# Substitutions in a minibinder against the toxin CcdB

The surface covered on CcdB, a gammaproteobacterial toxin, spanned exposed strands, their flanking loops and the C-terminal helix. It offered hydrophobic patches bordered by charged side chains and accessible backbone.

Target sequence: MSQFCAYKNPNPATRTQYPYLLDIQSGLLSELRTTIVIPLTPSKMAAQISLSRLNPTFILDGESFTAMTQDLAGVDRKQLGVQAYDLTSQRADITAAVDFVLSGI

Starting binder, 63 residues: MREAIERYYRDPATRRRFRAIAERLVRRHRRRGLSAFSPSAQDREAFEEFIFQLAALYFEQHS

In silico complex, binder last:
Amino acid sequence: MSQFCAYKNPNPATRTQYPYLLDIQSGLLSELRTTIVIPLTPSKMAAQISLSRLNPTFILDGESFTAMTQDLAGVDRKQLGVQAYDLTSQRADITAAVDFVLSGI
Amino acid sequence: MREAIERYYRDPATRRRFRAIAERLVRRHRRRGLSAFSPSAQDREAFEEFIFQLAALYFEQHS
Repeated sequence: MSQFCAYKNPNPATRTQYPYLLDIQSGLLSELRTTIVIPLTPSKMAAQISLSRLNPTFILDGESFTAMTQDLAGVDRKQLGVQAYDLTSQRADITAAVDFVLSGI
Repeated sequence: MREAIERYYRDPATRRRFRAIAERLVRRHRRRGLSAFSPSAQDREAFEEFIFQLAALYFEQHS
């Protein structure tokens, strides 16, 4: 499990809306039972988001996905599917979005 | 990261800050029907872990 990798969401109750879960947890915390994820939704399904820094987009195999950063959550690692994409090159956009949530403002 | 862990355990204000953020996020999960993602809504140990993970992310970015 690697920071800034998107994993398939295997949960049938949520995977249509959130096909991928983006893992943002530090590798130094890899021993914890849970990890922190940002759910990715197809941009077609996202409400129009006026705060683009909070909700960055990524093109995954030709389809646009929006990171729902304000919905970040701790999930049991067993709730992650296979690693599907490595988004490490986008880490600056991801960490900026996370900072909006964690700064408490 | 070692400094972030030590600060988390030494500093009650840090723990209070990230607990408040965690509580806000869990309220949002509930409003958006996302409680199935997060054991932190029903599992006290997972919720305490979530608070710590938020603090660690913050200190990683600001270290």

The binder's second and third helices and their connecting loop supplied most of the contacts. All structures and binding changes described here were computed, not measured in the lab. Each candidate was made from, and compared with, the current lead, initially the starting binder.

## L25->F/F37->H/F52->V

Binder L25 packed on target L72 and V101, F37 on target T14, L21 and P39, and F52 on target L29. After these substitutions, predicted affinity was about the same, and the lead stood. F25 retained only L72 and V52 made little contact, but H37 hydrogen-bonded to target T14 and G74, perhaps offsetting the lost packing.

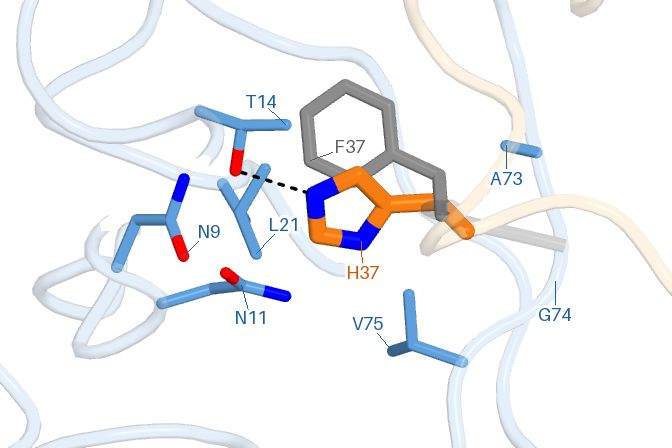
F37->H near target T14, G74 and V75, with the old side chain gray, the new one orange and target residues blue. These views use one predicted model apiece and draw its polar contacts as dashes; the text counts only contacts that most of the models share.

## H29->L/Q53->E/L54->E

Binder H29 contacted target D71 through A73, Q53 hydrogen-bonded to target Q25 and T34, and L54 packed on target L102. The model indicated that this set probably impaired binding severely, and it was dropped. No reliable pose emerged. Burying two carboxylates near hydrophobic target residues was a plausible cause, since charges are costly to strip of water.

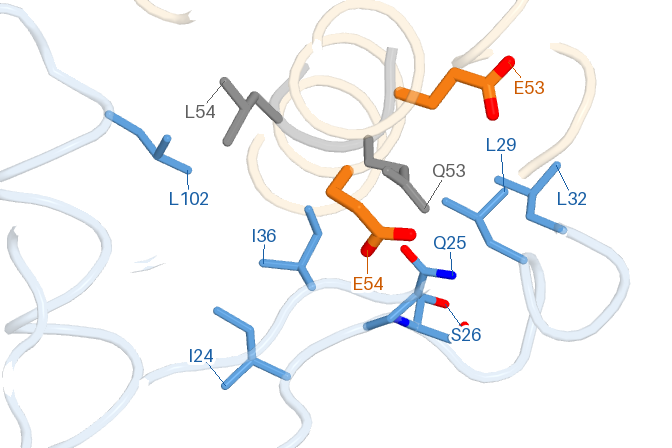
Q53->E/L54->E laid onto the earlier design's pose, near target Q25, I36 and L102.

## S40->A

Binder S40, in the loop, had no consistent target contact. The computed reading was a probable gain in affinity, and this candidate became the current lead. A40 made no consistent contact either, so the contacts did not explain the gain.

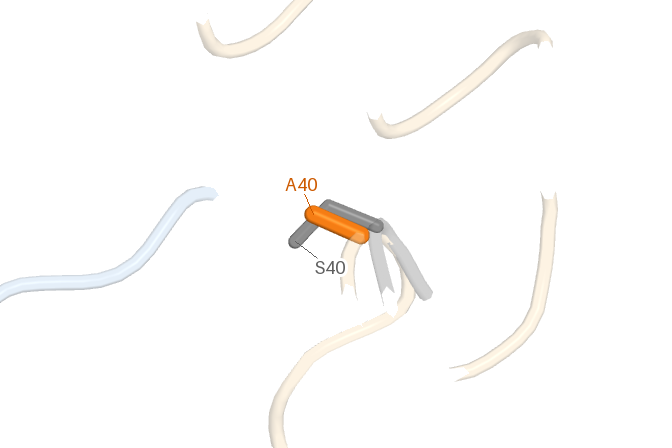
S40->A, with no target residue close enough to draw.

## Q53->G

Besides its hydrogen bonds, binder Q53 packed on target Q25, L32 and I36. Predicted binding was essentially flat, leaving the lead unchanged. Glycine only grazed the target, but binder L54 reached target I36 and E49 engaged target R33. These neighbours may have compensated for the missing side chain.

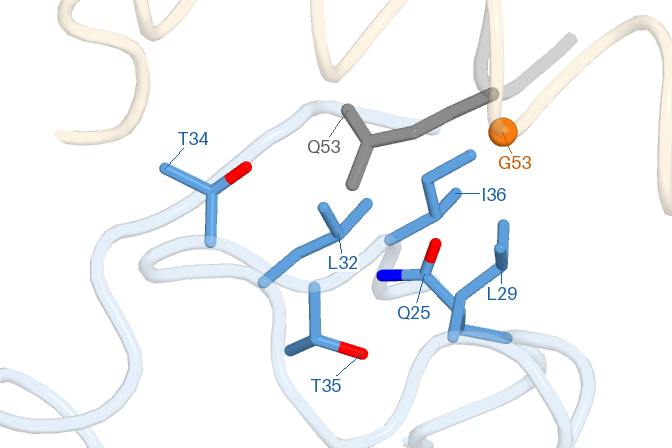
Q53->G beside target Q25, T34 and I36.

## F37->L/Q53->G/Q61->I

In the lead, binder F37 touched target L21, Q53 bonded to target Q25 and T34, and Q61 packed on target T95. Given these substitutions, the binder was expected to bind better, and all three were carried forward. L37 kept L21, G53 made little contact, and I61 packed on target T95, V98 and D99. Broader hydrophobic packing against the target helix was a likely contributor, though this candidate did not isolate it.

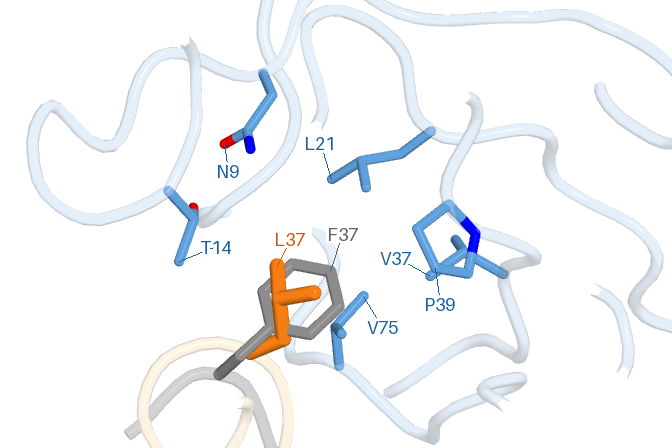
F37->L near target T14, L21 and P39.

## R28->K/L34->Y/F52->I

Binder R28 formed a salt bridge with target D71 and a hydrogen bond to the target Q70 backbone. L34 packed on target Y18 and D71, and F52 on target L29. The change seemed to hurt modelled binding and was discarded. K28 lost its contacts, Y34 retained only Y18, and I52 scarcely reached the target. Lysine preserves charge but lacks arginine's broad hydrogen-bonding group, which may account for part of the loss.

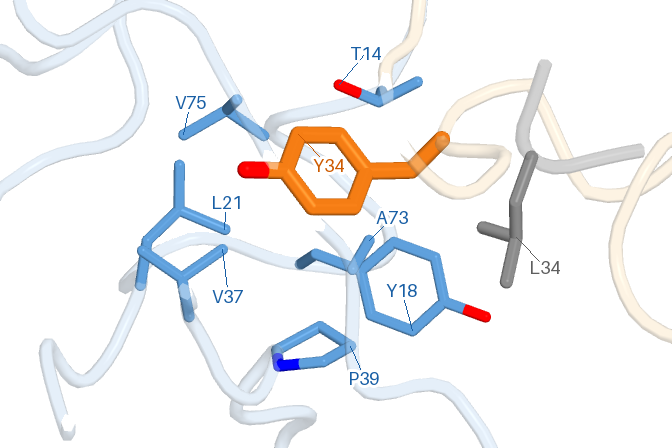
L34->Y near target Y18, L21 and A73.

## R32->S

Binder R32 also formed a salt bridge with target D71. With serine there, predicted affinity was about the same, and the lead was retained. S32 hydrogen-bonded to D71 and, through its backbone, to target Y18. A small polar residue apparently sufficed, perhaps because R28 still supplied a positive charge.

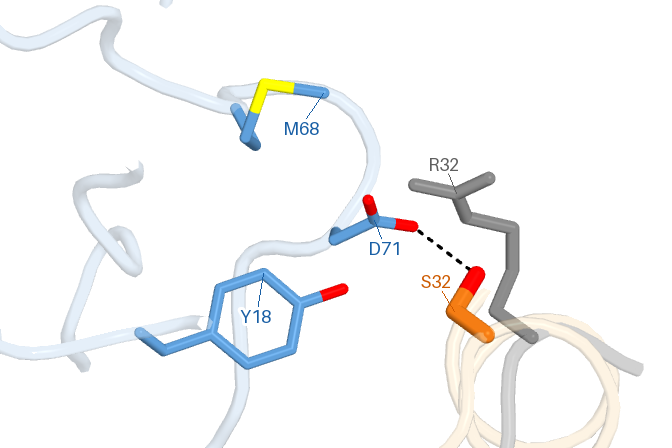
R32->S beside target Y18 and D71.

## E45->Y

Binder E45 paired with target R33. By the prediction, tyrosine probably made no difference to binding, and it was not adopted. Y45 merely brushed R33. The lost salt bridge may have been redundant, since binder D43 paired with the same arginine.

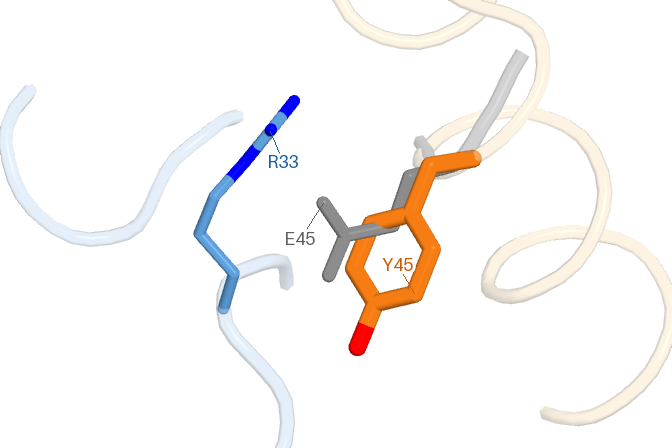
E45->Y beside target R33.

## I61->E

Binder I61 lay against target T95, V98 and D99. The computed reading was a probable loss in affinity, so isoleucine stayed. E61 touched only T95, and binder E60 lost its hydrogen bond to target Q3. Glutamate probably covered V98 poorly and was repelled by D99, suggesting a hydrophobic preference here.

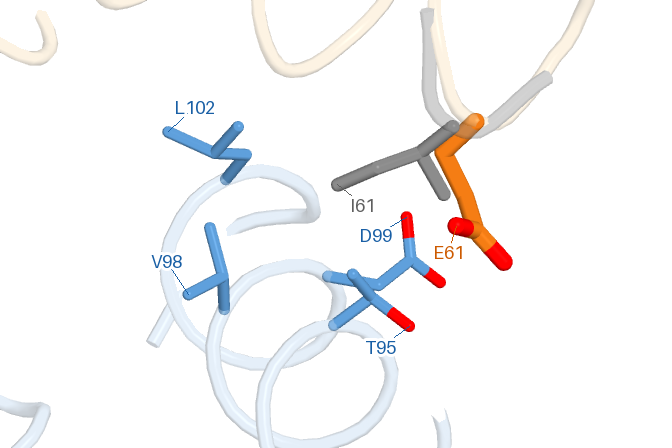
I61->E near target T95, V98 and D99.

## H29->K/D43->S/A46->S

Binder H29 bonded to the target L72 backbone and packed on target A73, D43 paired with target R33, and A46 grazed target R33 and T34. Predicted binding was roughly flat, and the lead stood. K29 reproduced histidine's contacts, S46 grazed T34, and S43 lost the salt bridge. Binder R2 gained one with target E31, possibly balancing that loss.

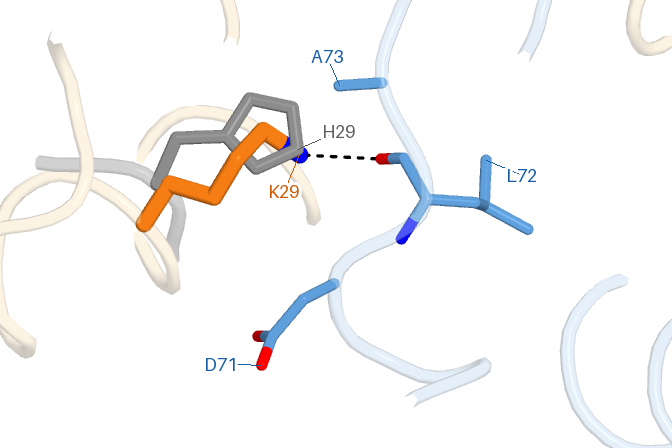
H29->K beside target D71, L72 and A73.

## D43->M/E45->D/E49->Y

Binder D43 and E45 both paired with target R33, while E49 packed on target L32 and hydrogen-bonded to target T34 and the R33 backbone. So altered, the binder was expected to bind worse, and the set was rejected. M43 packed on R33 and T34, D45 lost contact, and Y49 kept only L32. Each salt bridge had seemed dispensable separately, so losing both, or losing the E49 hydrogen bonds, was the likely cost.

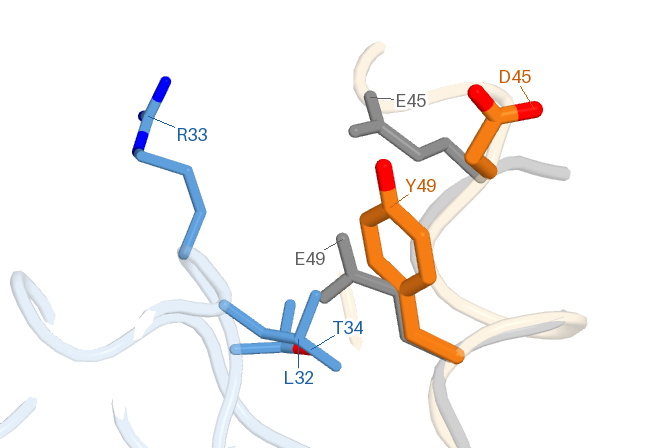
E49->Y/E45->D near target L32, R33 and T34.

## A20->G/H29->L/P39->V

Binder A20 had no lasting contact, H29 engaged target L72 and A73, and P39 only skimmed target G74 through D76. The change seemed to help predicted binding, and the candidate became the current lead.

G20 remained out of contact, and binder L29 packed on target D71 and A73. V39 packed on target V75 and D76, and both V39 and A40 formed backbone hydrogen bonds with target G74. Replacing proline frees a backbone NH, which plausibly let the loop pair with the target strand, though no substitution was tested alone. Leucine's acceptance at position 29 also pointed to the glutamates in the earlier H29->L/Q53->E/L54->E loss.

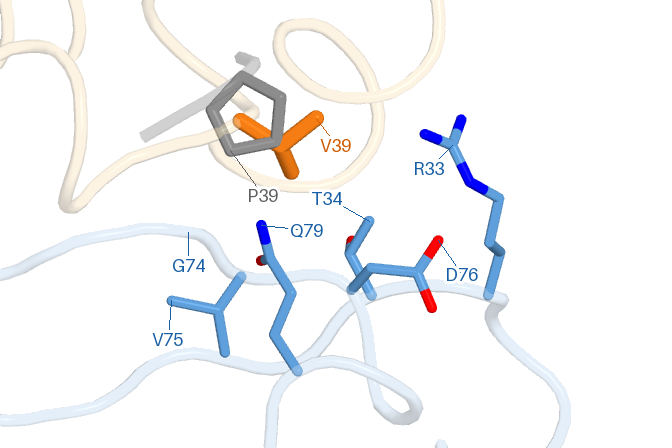
P39->V along target G74, V75 and D76.

## A22->G/R28->H/Y58->R

Binder A22 made no steady contact, R28 held target Q70 and D71, and Y58 packed on target L102. After these substitutions, predicted affinity was far lower, and the lead was kept. The pose shifted, with H28 moving to target V101 through I105, R58 packing on I105, and G22 still out of contact. Removing the D71 anchor and placing a charge beside L102 may both have dislodged the binder.

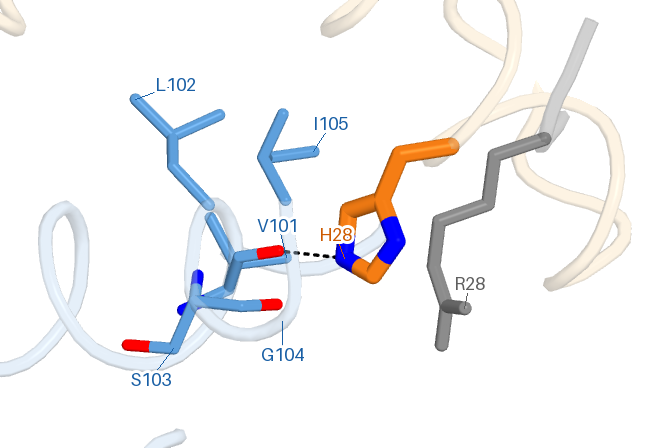
R28->H near target V101, L102 and I105, with the old binder laid onto the new pose.

## A36->S/A46->H/A56->W

Binder A36 grazed target N11 and T14, A46 grazed target R33 and T34, and A56 packed on target L29. In the model, this set probably impaired binding greatly, and it was dropped. S36 lost contact, H46 hydrogen-bonded to R33, and W56 still touched target L29. Farther away, binder R28, L29 and R32 lost contacts, suggesting that the bulkier residues disturbed the overall fit.

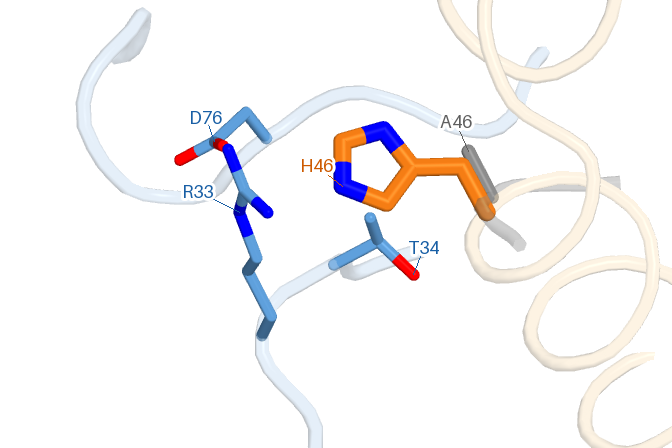
A46->H near target R33, T34 and D76.

## R2->I/E49->Y/Y58->L

Binder R2 engaged target L28, L29 and E31, E49 bonded to target R33 and T34, and Y58 packed on target L102. The computed reading was a probable large loss in affinity, so the lead stood. I2 lost contact, Y49 kept only target L32, and L58 still touched L102. The pose shifted, pulling binder R17 and I21 off L102. E49->Y had now accompanied two predicted losses, implicating its missing hydrogen bonds without isolating them.

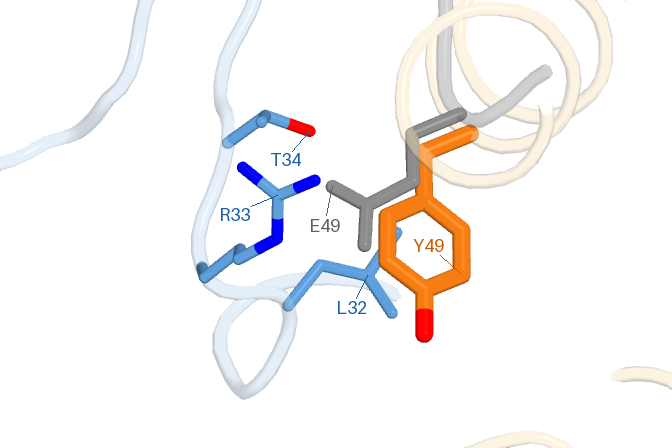
E49->Y beside target L32, R33 and T34.

## A36->S/S38->T/E60->I

Binder A36 lightly touched target N11 and T14, S38 engaged target A73 and G74, and E60 hydrogen-bonded to target S26. Predicted binding was sharply down, and the set was discarded. T38 preserved serine's contacts, S36 made none, and I60 only brushed S26. Binder R17, I21 and L25 also lost contacts with target L102 or L72. The local changes did not readily explain so large a drop, although A36->S had appeared in another large predicted loss.

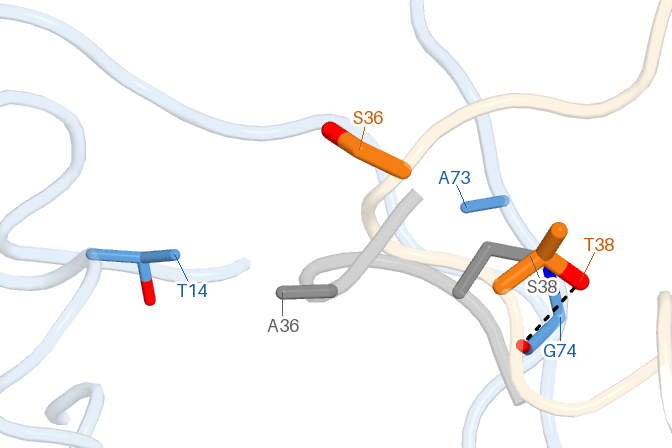
S38->T/A36->S near target T14, A73 and G74.

## E60->Y

Binder E60 both packed on and bonded to target S26. Given tyrosine, the binder was expected to bind about as before, and the lead was unchanged. Y60 made no consistent contact, and binder A56 left target L29. The S26 hydrogen bond therefore seemed dispensable, and its loss was unlikely to explain the preceding result alone.

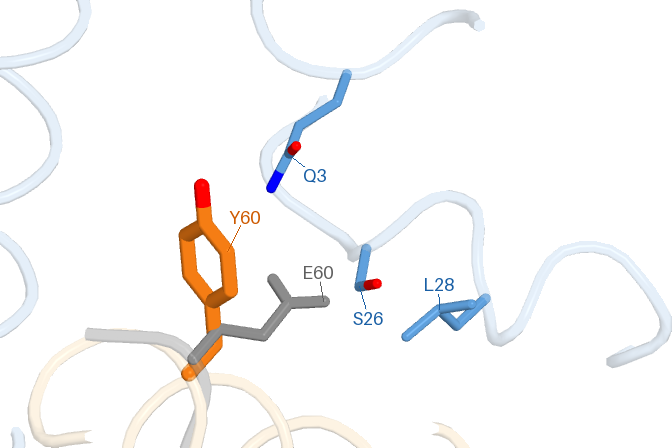
E60->Y near target Q3, S26 and L28.

## What this target wants from a binder

The best design carried A20->G/H29->L/F37->L/P39->V/S40->A/Q53->G/Q61->I. It had a confidently modelled interface and was predicted to bind far better than the starting binder.

Final sequence: MREAIERYYRDPATRRRFRGIAERLVRRLRRRGLSALSVAAQDREAFEEFIFGLAALYFEIHS

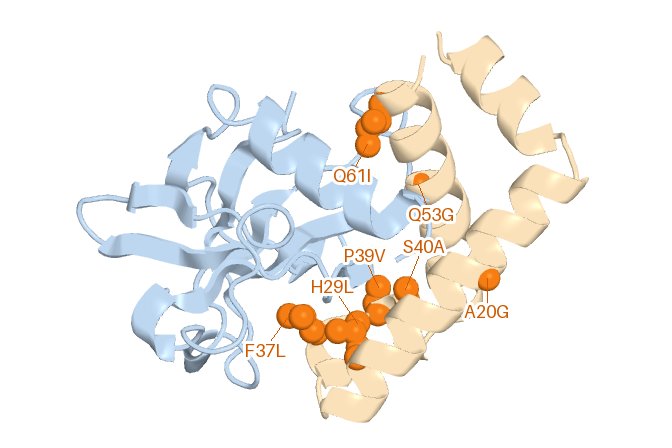
The final complex, with the target pale blue, the binder pale orange and side chains differing from the start as orange spheres.

The predictions favored hydrophobic coverage of the target helix, with binder I61 against target V98 and binder I21, L54 and Y58 around target L102. Binder L29 and F50 covered target A73, while V39 and A40 let the loop pair with the target G74 backbone. The polar anchors most worth retaining appeared to be binder R28, facing target Q70 and D71, and E49, facing target R33 and T34. Binder positions 32, 45, 53 and 60 each tolerated a very different side chain.

The predictions disfavored glutamate at binder position 61. More tentatively, because these substitutions came in groups, they argued against burying acids at 53 and 54, placing arginine at 58, enlarging 46 and 56 together, introducing serine at 36, or replacing R28 or E49.